The target was the bacterial endolytic peptidoglycan transglycosylase RlpA, and the binder was an antibody Fv with a heavy chain (HC) and a light chain (LC). Residues are numbered sequentially along each chain, not by an antibody convention.

Target sequence: MKRCFLPLLLVSLLAGCAGSNMTGSGTGATERGNATYYAQRYGGRLTASGERLDLSAMTAAHRTLPFGTRVRVTRQDTGRQVTVRINDRGPYGRGRIIDLTPAAARRIGLIQAGVAPVSIEVVGQR

Starting Fv: VH: EVQLVESGGGLVQPGGSLRLSCAASGFTFSSYVMHWVRQAPGKGLEWVAVISVKNGNTAYADSVKGRFTISADTSKNTAYLQMNSLRAEDTAVYYCARAELDRPYVLDYWGQGTLVTVSS VL: DIQMTQSPSSLSASVGDRVTITCRASQDIDTELAWYQQKPGKAPKLLIYSADTLQSGVPSRFSGSGSGTDFTLTISSLQPEDFATYYCQQYVTKHPTFGQGTKVEIK

Predicted starting complex, target first:
Amino acid sequence: MKRCFLPLLLVSLLAGCAGSNMTGSGTGATERGNATYYAQRYGGRLTASGERLDLSAMTAAHRTLPFGTRVRVTRQDTGRQVTVRINDRGPYGRGRIIDLTPAAARRIGLIQAGVAPVSIEVVGQR
Amino acid sequence: EVQLVESGGGLVQPGGSLRLSCAASGFTFSSYVMHWVRQAPGKGLEWVAVISVKNGNTAYADSVKGRFTISADTSKNTAYLQMNSLRAEDTAVYYCARAELDRPYVLDYWGQGTLVTVSS
Amino acid sequence: DIQMTQSPSSLSASVGDRVTITCRASQDIDTELAWYQQKPGKAPKLLIYSADTLQSGVPSRFSGSGSGTDFTLTISSLQPEDFATYYCQQYVTKHPTFGQGTKVEIK
Repeated sequence: MKRCFLPLLLVSLLAGCAGSNMTGSGTGATERGNATYYAQRYGGRLTASGERLDLSAMTAAHRTLPFGTRVRVTRQDTGRQVTVRINDRGPYGRGRIIDLTPAAARRIGLIQAGVAPVSIEVVGQR
Repeated sequence: EVQLVESGGGLVQPGGSLRLSCAASGFTFSSYVMHWVRQAPGKGLEWVAVISVKNGNTAYADSVKGRFTISADTSKNTAYLQMNSLRAEDTAVYYCARAELDRPYVLDYWGQGTLVTVSS
Repeated sequence: DIQMTQSPSSLSASVGDRVTITCRASQDIDTELAWYQQKPGKAPKLLIYSADTLQSGVPSRFSGSGSGTDFTLTISSLQPEDFATYYCQQYVTKHPTFGQGTKVEIK
């Protein structure tokens, strides 16, 4: 995001804010792109936050948002919404900004669609 | 500099038990994921177990599930592998390895290993 | 379980040669693949992750490519210190698995 570095303090820039397209920071920050969802074979592996991936939970992967961040995911083509908690990193494929669990994806019809244009909005932090 | 030093290997009879230690230094231990990977003599690599040091979540290879327990002690910067009901096929060099939280299965640093021999 | 099959099992090459090692997954693993180098008597060392991303400190003569089920490790100009066994690893599933290894010998 444009504030990924605190300009001087986050000298641990080696890890940087690579890959963020968020507009704004904190609650209310938004990003547009495509959503996908985890295949079943990912179930049970450790996420980047150290949790086991529970495909029935309302969680998602995002490249840069802090773990525990809650985002509202809105399908741009249908207006359907789901709120998820960020507990993993990725996706890294072109144009994708968020990977949902199948349970969360089902709430917005993403299982049948496979991939859909979404906007995400930060609505809280745990 | 990052270091991972395994210890606790040795000769043990089938059915016996052994506890391996992996002493970590040079990085923030609680910010990493720890793994054990083994290599039987003359063979390839076999993943054994993983622990997220931050929250204690674990997973195990089917070949060791129920017999081996991975754990971590943040006060000592040490991961452990408790091995029970050992079998001849558990004979291997056991490596501990670490992974960053963001890529929890990418093993970016490995210890030099400790040999476990299970023999009558 | 996802099986990882490497080819060849071993090869001999001269210093300066271009060396290619392949790794095939029994199922689609996207790009969740890493490559490791192991010299005799030593621990493995990470070379590449995410199929094509070079680990910090690894010489640029190493490169990786592929997605889905077919992956390649390339050494563009083999050096004497590249004599080792190379392993691929998938990490899509909760039970990561390694290929059986490819031994590279210098003629």

The site comprised the target's stretch from Arg41 to Arg52, which runs through helix, strand and loop, together with its loop residues Arg89 and Tyr92. All structures were modeled, so every effect on binding is a prediction and not a measurement. Each mutant was built from and compared with the incumbent, the best design up to that point.

HC Val50→Pro, in CDR-H2, was predicted to bind less well than the starting design, which stayed the incumbent. Valine had packed against target Leu46, whereas the mutant could not be placed reliably. Proline lacks a backbone NH and may have distorted the strand supporting this contact.

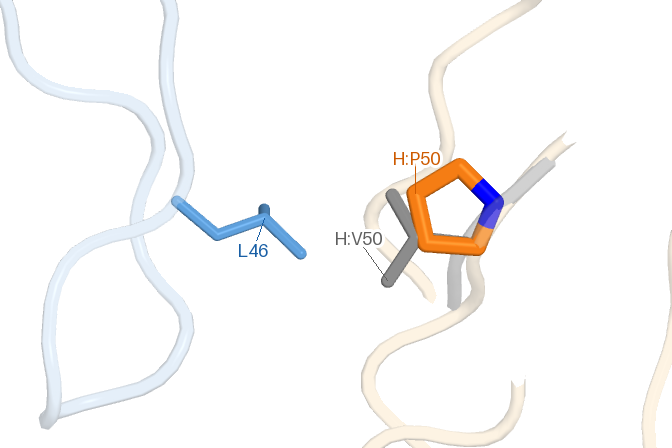
HC Val50→Pro beside target Leu46, with the old side chain in gray, the new one in orange and target residues in blue. These views use one predicted model apiece and draw its polar contacts as dashes; a bond that most other predictions lack is treated as absent in the text.

LC Val92→Ile, in CDR-L3, made the Fv a better predicted binder and was carried forward. Both side chains lay against target Arg41 and Tyr42. The extra carbon of isoleucine probably fitted more snugly against the arginine's aliphatic stem and the tyrosine ring.

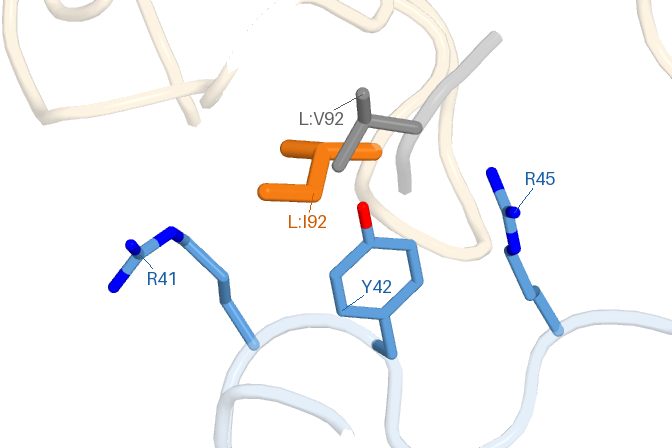
LC Val92→Ile with target Arg41, Tyr42 and Arg45.

With LC Tyr91→Gly, also in CDR-L3, computed binding held steady, and the change was not kept. The hydrogen bond to target Arg45 came from the backbone and survived removal of the ring. LC Glu32 lost its packing on target Tyr42, perhaps offset by new HC contacts with target Leu46 and Ala48.

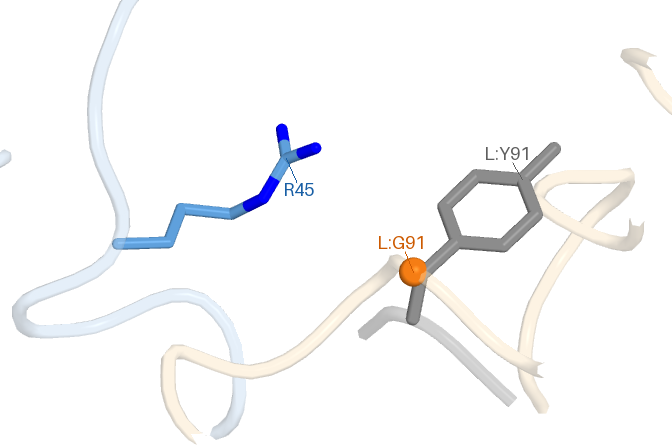
LC Tyr91→Gly with target Arg45.

Modeling suggested that, upon LC Thr93→Tyr, the Fv lost much of its affinity. This CDR-L3 threonine had rested against target Arg41, and the mutant had no dependable binding geometry. The aromatic ring may have been too large for the position.

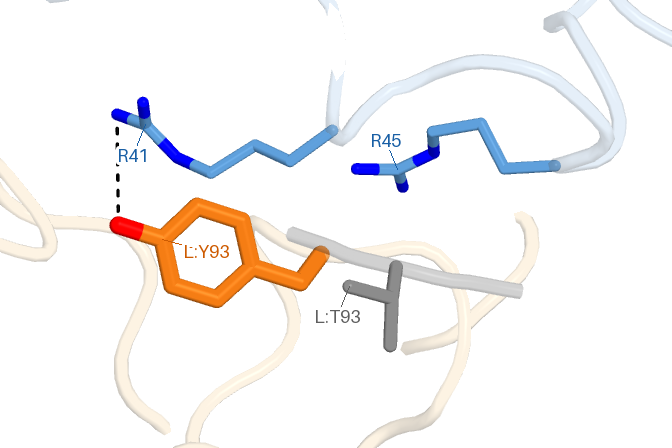
LC Thr93→Tyr with target Arg41 and Arg45.

HC Ser31→Asp in CDR-H1 and HC Asp102→Gly in CDR-H3 together raised predicted affinity, and the double mutant became the incumbent. Neither residue at HC 31 made a lasting target contact. HC Asp102 had packed on target Arg89, whereas glycine only grazed target Ala48. HC Leu101 gained contact with target Ser49, and HC Asn55 lost its hydrogen bond to the target Gly50 backbone. Glycine may have let the loop settle differently, but neither change was tested alone.

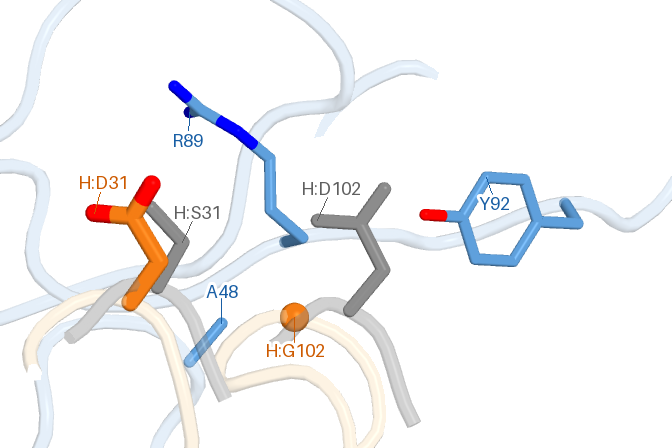
HC Asp102→Gly and HC Ser31→Asp with target Ala48, Arg89 and Tyr92.

HC Asn57→Asp in CDR-H2, combined with LC Thr93→Val, was a large loss for modeled binding. The asparagine had hydrogen-bonded to target Arg52 and the target Gly50 backbone, while the threonine had only brushed target Arg41 and Arg45. No reliable complex emerged. Aspartate cannot donate a hydrogen bond as an amide does, which might outweigh any attraction to arginine, although the LC change could also have been responsible.

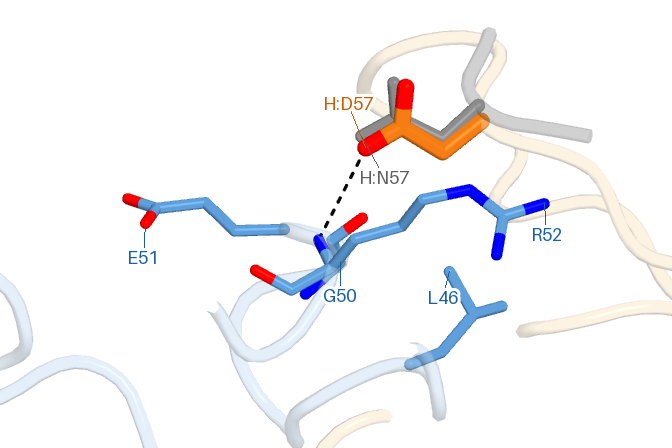
HC Asn57→Asp with target Leu46, Gly50, Glu51 and Arg52.

Predicted affinity improved with HC Val33→Phe, in CDR-H1, and this mutant became the incumbent. Valine had reached only target Leu46, but the ring also covered target Ala48 and Gly50, whose small size probably left room for a flat, nonpolar group. HC Arg103 and Pro104 gained packing on target Tyr92 and Ala48, respectively. HC Asn55 moved its hydrogen bond from the backbone of target Ser49 to that of Gly50, and HC Asn57 let go of target Arg52.

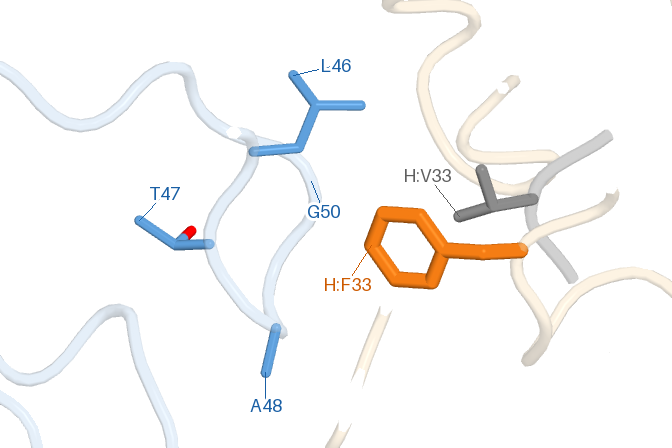
HC Val33→Phe with target Leu46, Thr47, Ala48 and Gly50.

Relative to the incumbent, HC Phe33→Val with HC Ser52→Ile in CDR-H2 made the Fv a far poorer predicted binder. The restored valine held no stable contact, and the packing by HC Arg103 and Pro104 disappeared. Isoleucine pressed on target Leu46 and Gly50, which serine had only skimmed, but this evidently did not replace the ring. The two effects could not be separated.

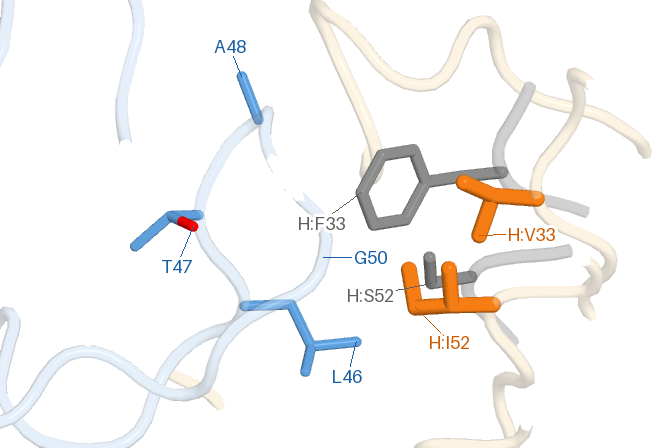
HC Phe33→Val and HC Ser52→Ile with target Leu46, Thr47, Ala48 and Gly50.

For HC Ser52→Asp alone, computed binding worsened sharply. Serine had sat at the edge of target Leu46 and Gly50, and the mutant's placement was uncertain. A larger, charged group may have been hard to accommodate there, particularly near target Glu51.

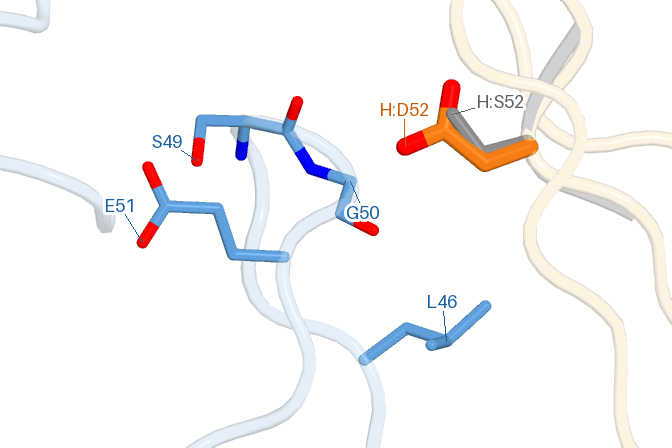
HC Ser52→Asp, superimposed on the incumbent's pose, with target Leu46, Ser49, Gly50 and Glu51.

Upon LC Tyr91→Val, the Fv lost affinity in the model. The backbone bond to target Arg45 again persisted, but LC Glu32 lost its salt bridge to that arginine. Hydrogen bonding to target Tyr42 passed from LC Asp30 to LC Glu32, and the HC Gly102 backbone gained a bond to target Tyr92. Since glycine had been tolerated in an earlier incumbent, valine's branching, more than the missing ring, may have disturbed its neighbors.

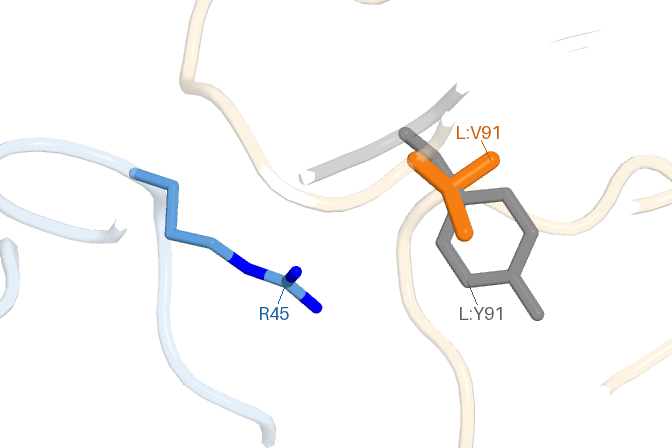
LC Tyr91→Val with target Arg45.

LC Ile92→Asp rendered the Fv much less potent in predicted binding. Aspartate kept contact with target Tyr42 and formed hydrogen bonds to it and, through its backbone, to target Arg45, but no longer packed on target Arg41. LC Asp28 and Asp30 also lost their hydrogen bonds to target Arg41 and Tyr42, respectively. Taken with the valine and isoleucine results, this suggested that the position needed nonpolar bulk despite the nearby positive charges.

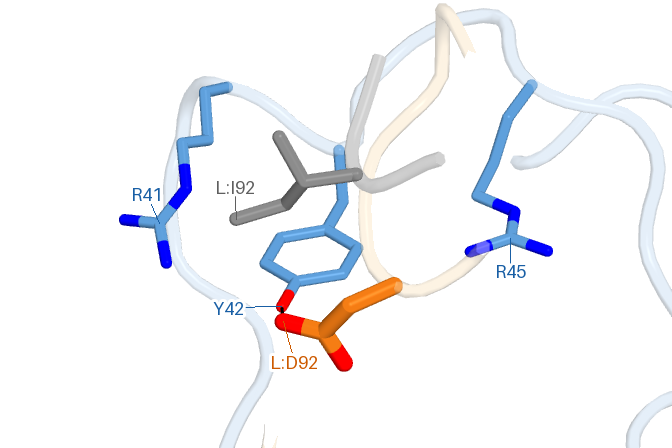
LC Ile92→Asp with target Arg41, Tyr42 and Arg45.

HC Ser52→Met amounted to a large loss for computed binding. Methionine packed on target Gly50, while HC Asn55 lost its own packing there. More distant contacts shifted too: HC Arg103 left target Tyr92, HC Leu101 reached target Ser49 and Phe67, and LC Asp30 traded target Tyr42 for a salt bridge to target Arg96. Every replacement tried at HC 52 was larger than serine, so crowding was a plausible common cause.

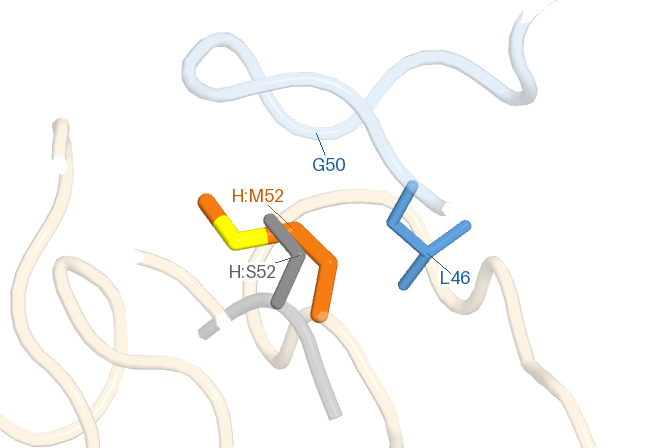
HC Ser52→Met with target Leu46 and Gly50.

HC Pro104→Trp and HC Tyr105→Phe, both in CDR-H3, produced a steep predicted decline from the incumbent. Proline had packed on target Ala48, and tyrosine had lain against target Arg45 while hydrogen-bonding to the target Leu46 backbone. The mutant gave no trustworthy complex. Either the exchange of a rigid proline for a bulky indole or the loss of the tyrosine hydroxyl could have been the cause.

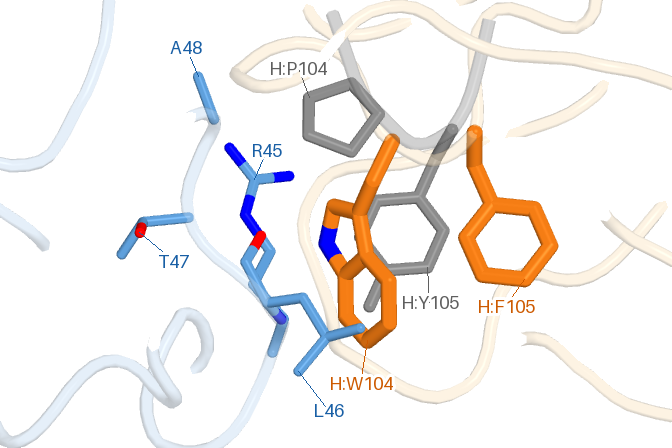
HC Pro104→Trp and HC Tyr105→Phe, superimposed on the incumbent's pose, with target Arg45, Leu46, Thr47 and Ala48.

HC Phe33→Tyr made the Fv a poorer predicted binder. The ring kept its packing on target Leu46, Ala48 and Gly50, and the mutant added hydrogen bonds to the backbone of target Thr47, Ala48 and Gly50. These contacts did not explain the decline, though stripping water from the hydroxyl may have cost more than the bonds returned.

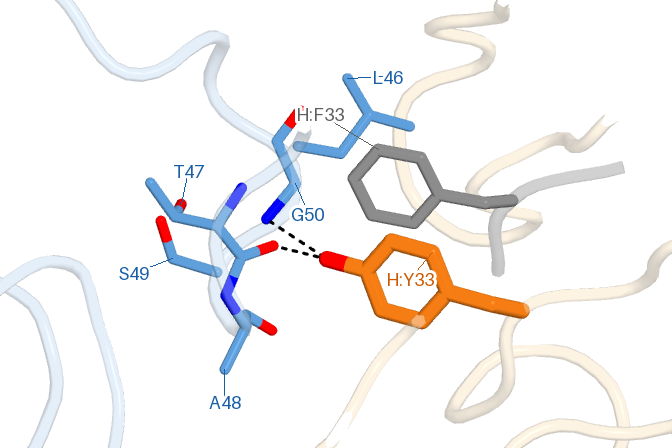
HC Phe33→Tyr with target Leu46, Thr47, Ala48, Ser49 and Gly50.

With HC Phe33→Leu, modeled binding worsened greatly. Leucine retained contact with target Leu46 but missed Ala48 and Gly50, and HC Arg103 lost its packing on target Tyr92. As with valine, a nonpolar side chain without the ring's breadth seemed unable to span the patch.

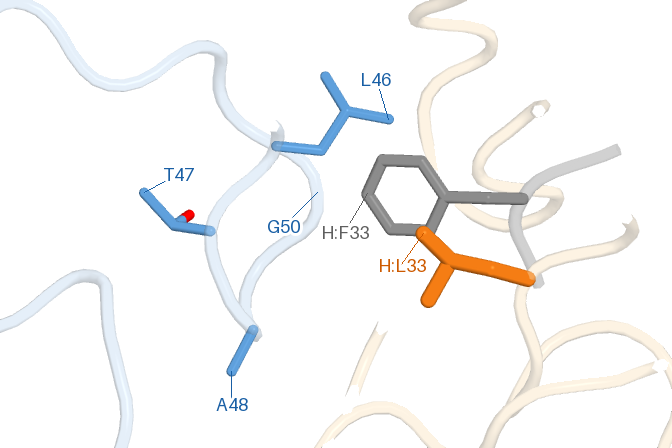
HC Phe33→Leu with target Leu46, Thr47, Ala48 and Gly50.

Modeling suggested that, upon LC Ile29→Val in CDR-L1, the Fv retained its affinity, and the incumbent was left in place. Neither side chain engaged the target consistently, which fitted the neutral result.

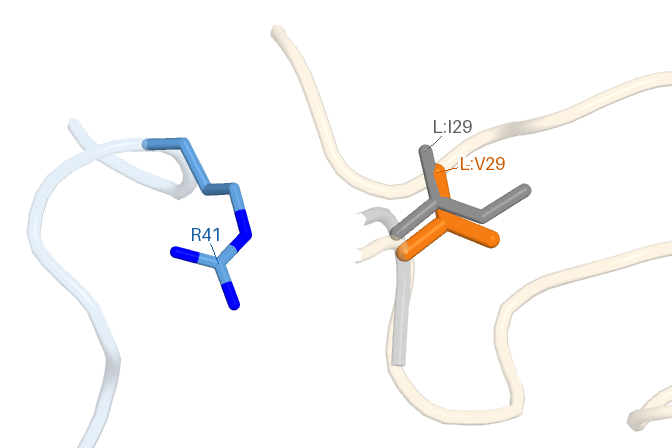
LC Ile29→Val with target Arg41.

The best design overall carried HC Ser31→Asp, HC Val33→Phe, HC Asp102→Gly and LC Val92→Ile. It was predicted to bind far better than the starting Fv, and its interface was modeled with confidence.

Final Fv: VH: EVQLVESGGGLVQPGGSLRLSCAASGFTFSDYFMHWVRQAPGKGLEWVAVISVKNGNTAYADSVKGRFTISADTSKNTAYLQMNSLRAEDTAVYYCARAELGRPYVLDYWGQGTLVTVSS VL: DIQMTQSPSSLSASVGDRVTITCRASQDIDTELAWYQQKPGKAPKLLIYSADTLQSGVPSRFSGSGSGTDFTLTISSLQPEDFATYYCQQYITKHPTFGQGTKVEIK

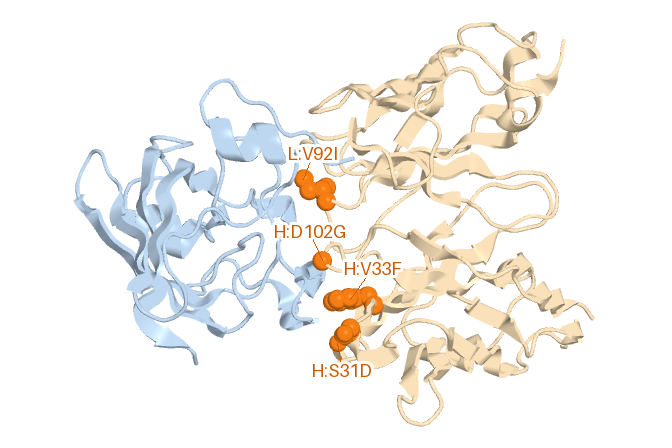
The whole final complex, with the target in pale blue, the binder in pale orange and side chains that differ from the start as orange spheres.

The predictions favored nonpolar cover over two patches of the target. Over target Leu46, Ala48 and Gly50, they preferred phenylalanine at HC 33 to aliphatic residues or tyrosine, with HC Val50 and a small serine at HC 52 alongside. Over target Arg41 and Tyr42, they preferred isoleucine at LC 92. Around these patches, HC Asn55, Asn57 and Tyr105 hydrogen-bonded to the target backbone, LC Asp30 bonded to target Tyr42, and LC Glu32 paired with target Arg45. HC Arg103, HC Pro104 and LC Lys94 added packing, and the backbones of HC Thr58, LC Asp28 and LC Tyr91 engaged the target's arginines, although most of these supporting positions were not tested singly. HC Gly102 was favored as a pair with HC Asp31.

The models disfavored proline at HC 50, larger side chains at HC 52, valine at LC 91, aspartate at LC 92 and tyrosine at LC 93, as well as the paired changes at HC 57 with LC 93 and at HC 104 with HC 105. Despite the site's many arginines, close nonpolar fit was a better guide to predicted affinity than added hydrogen bonds or acidic groups at the interface.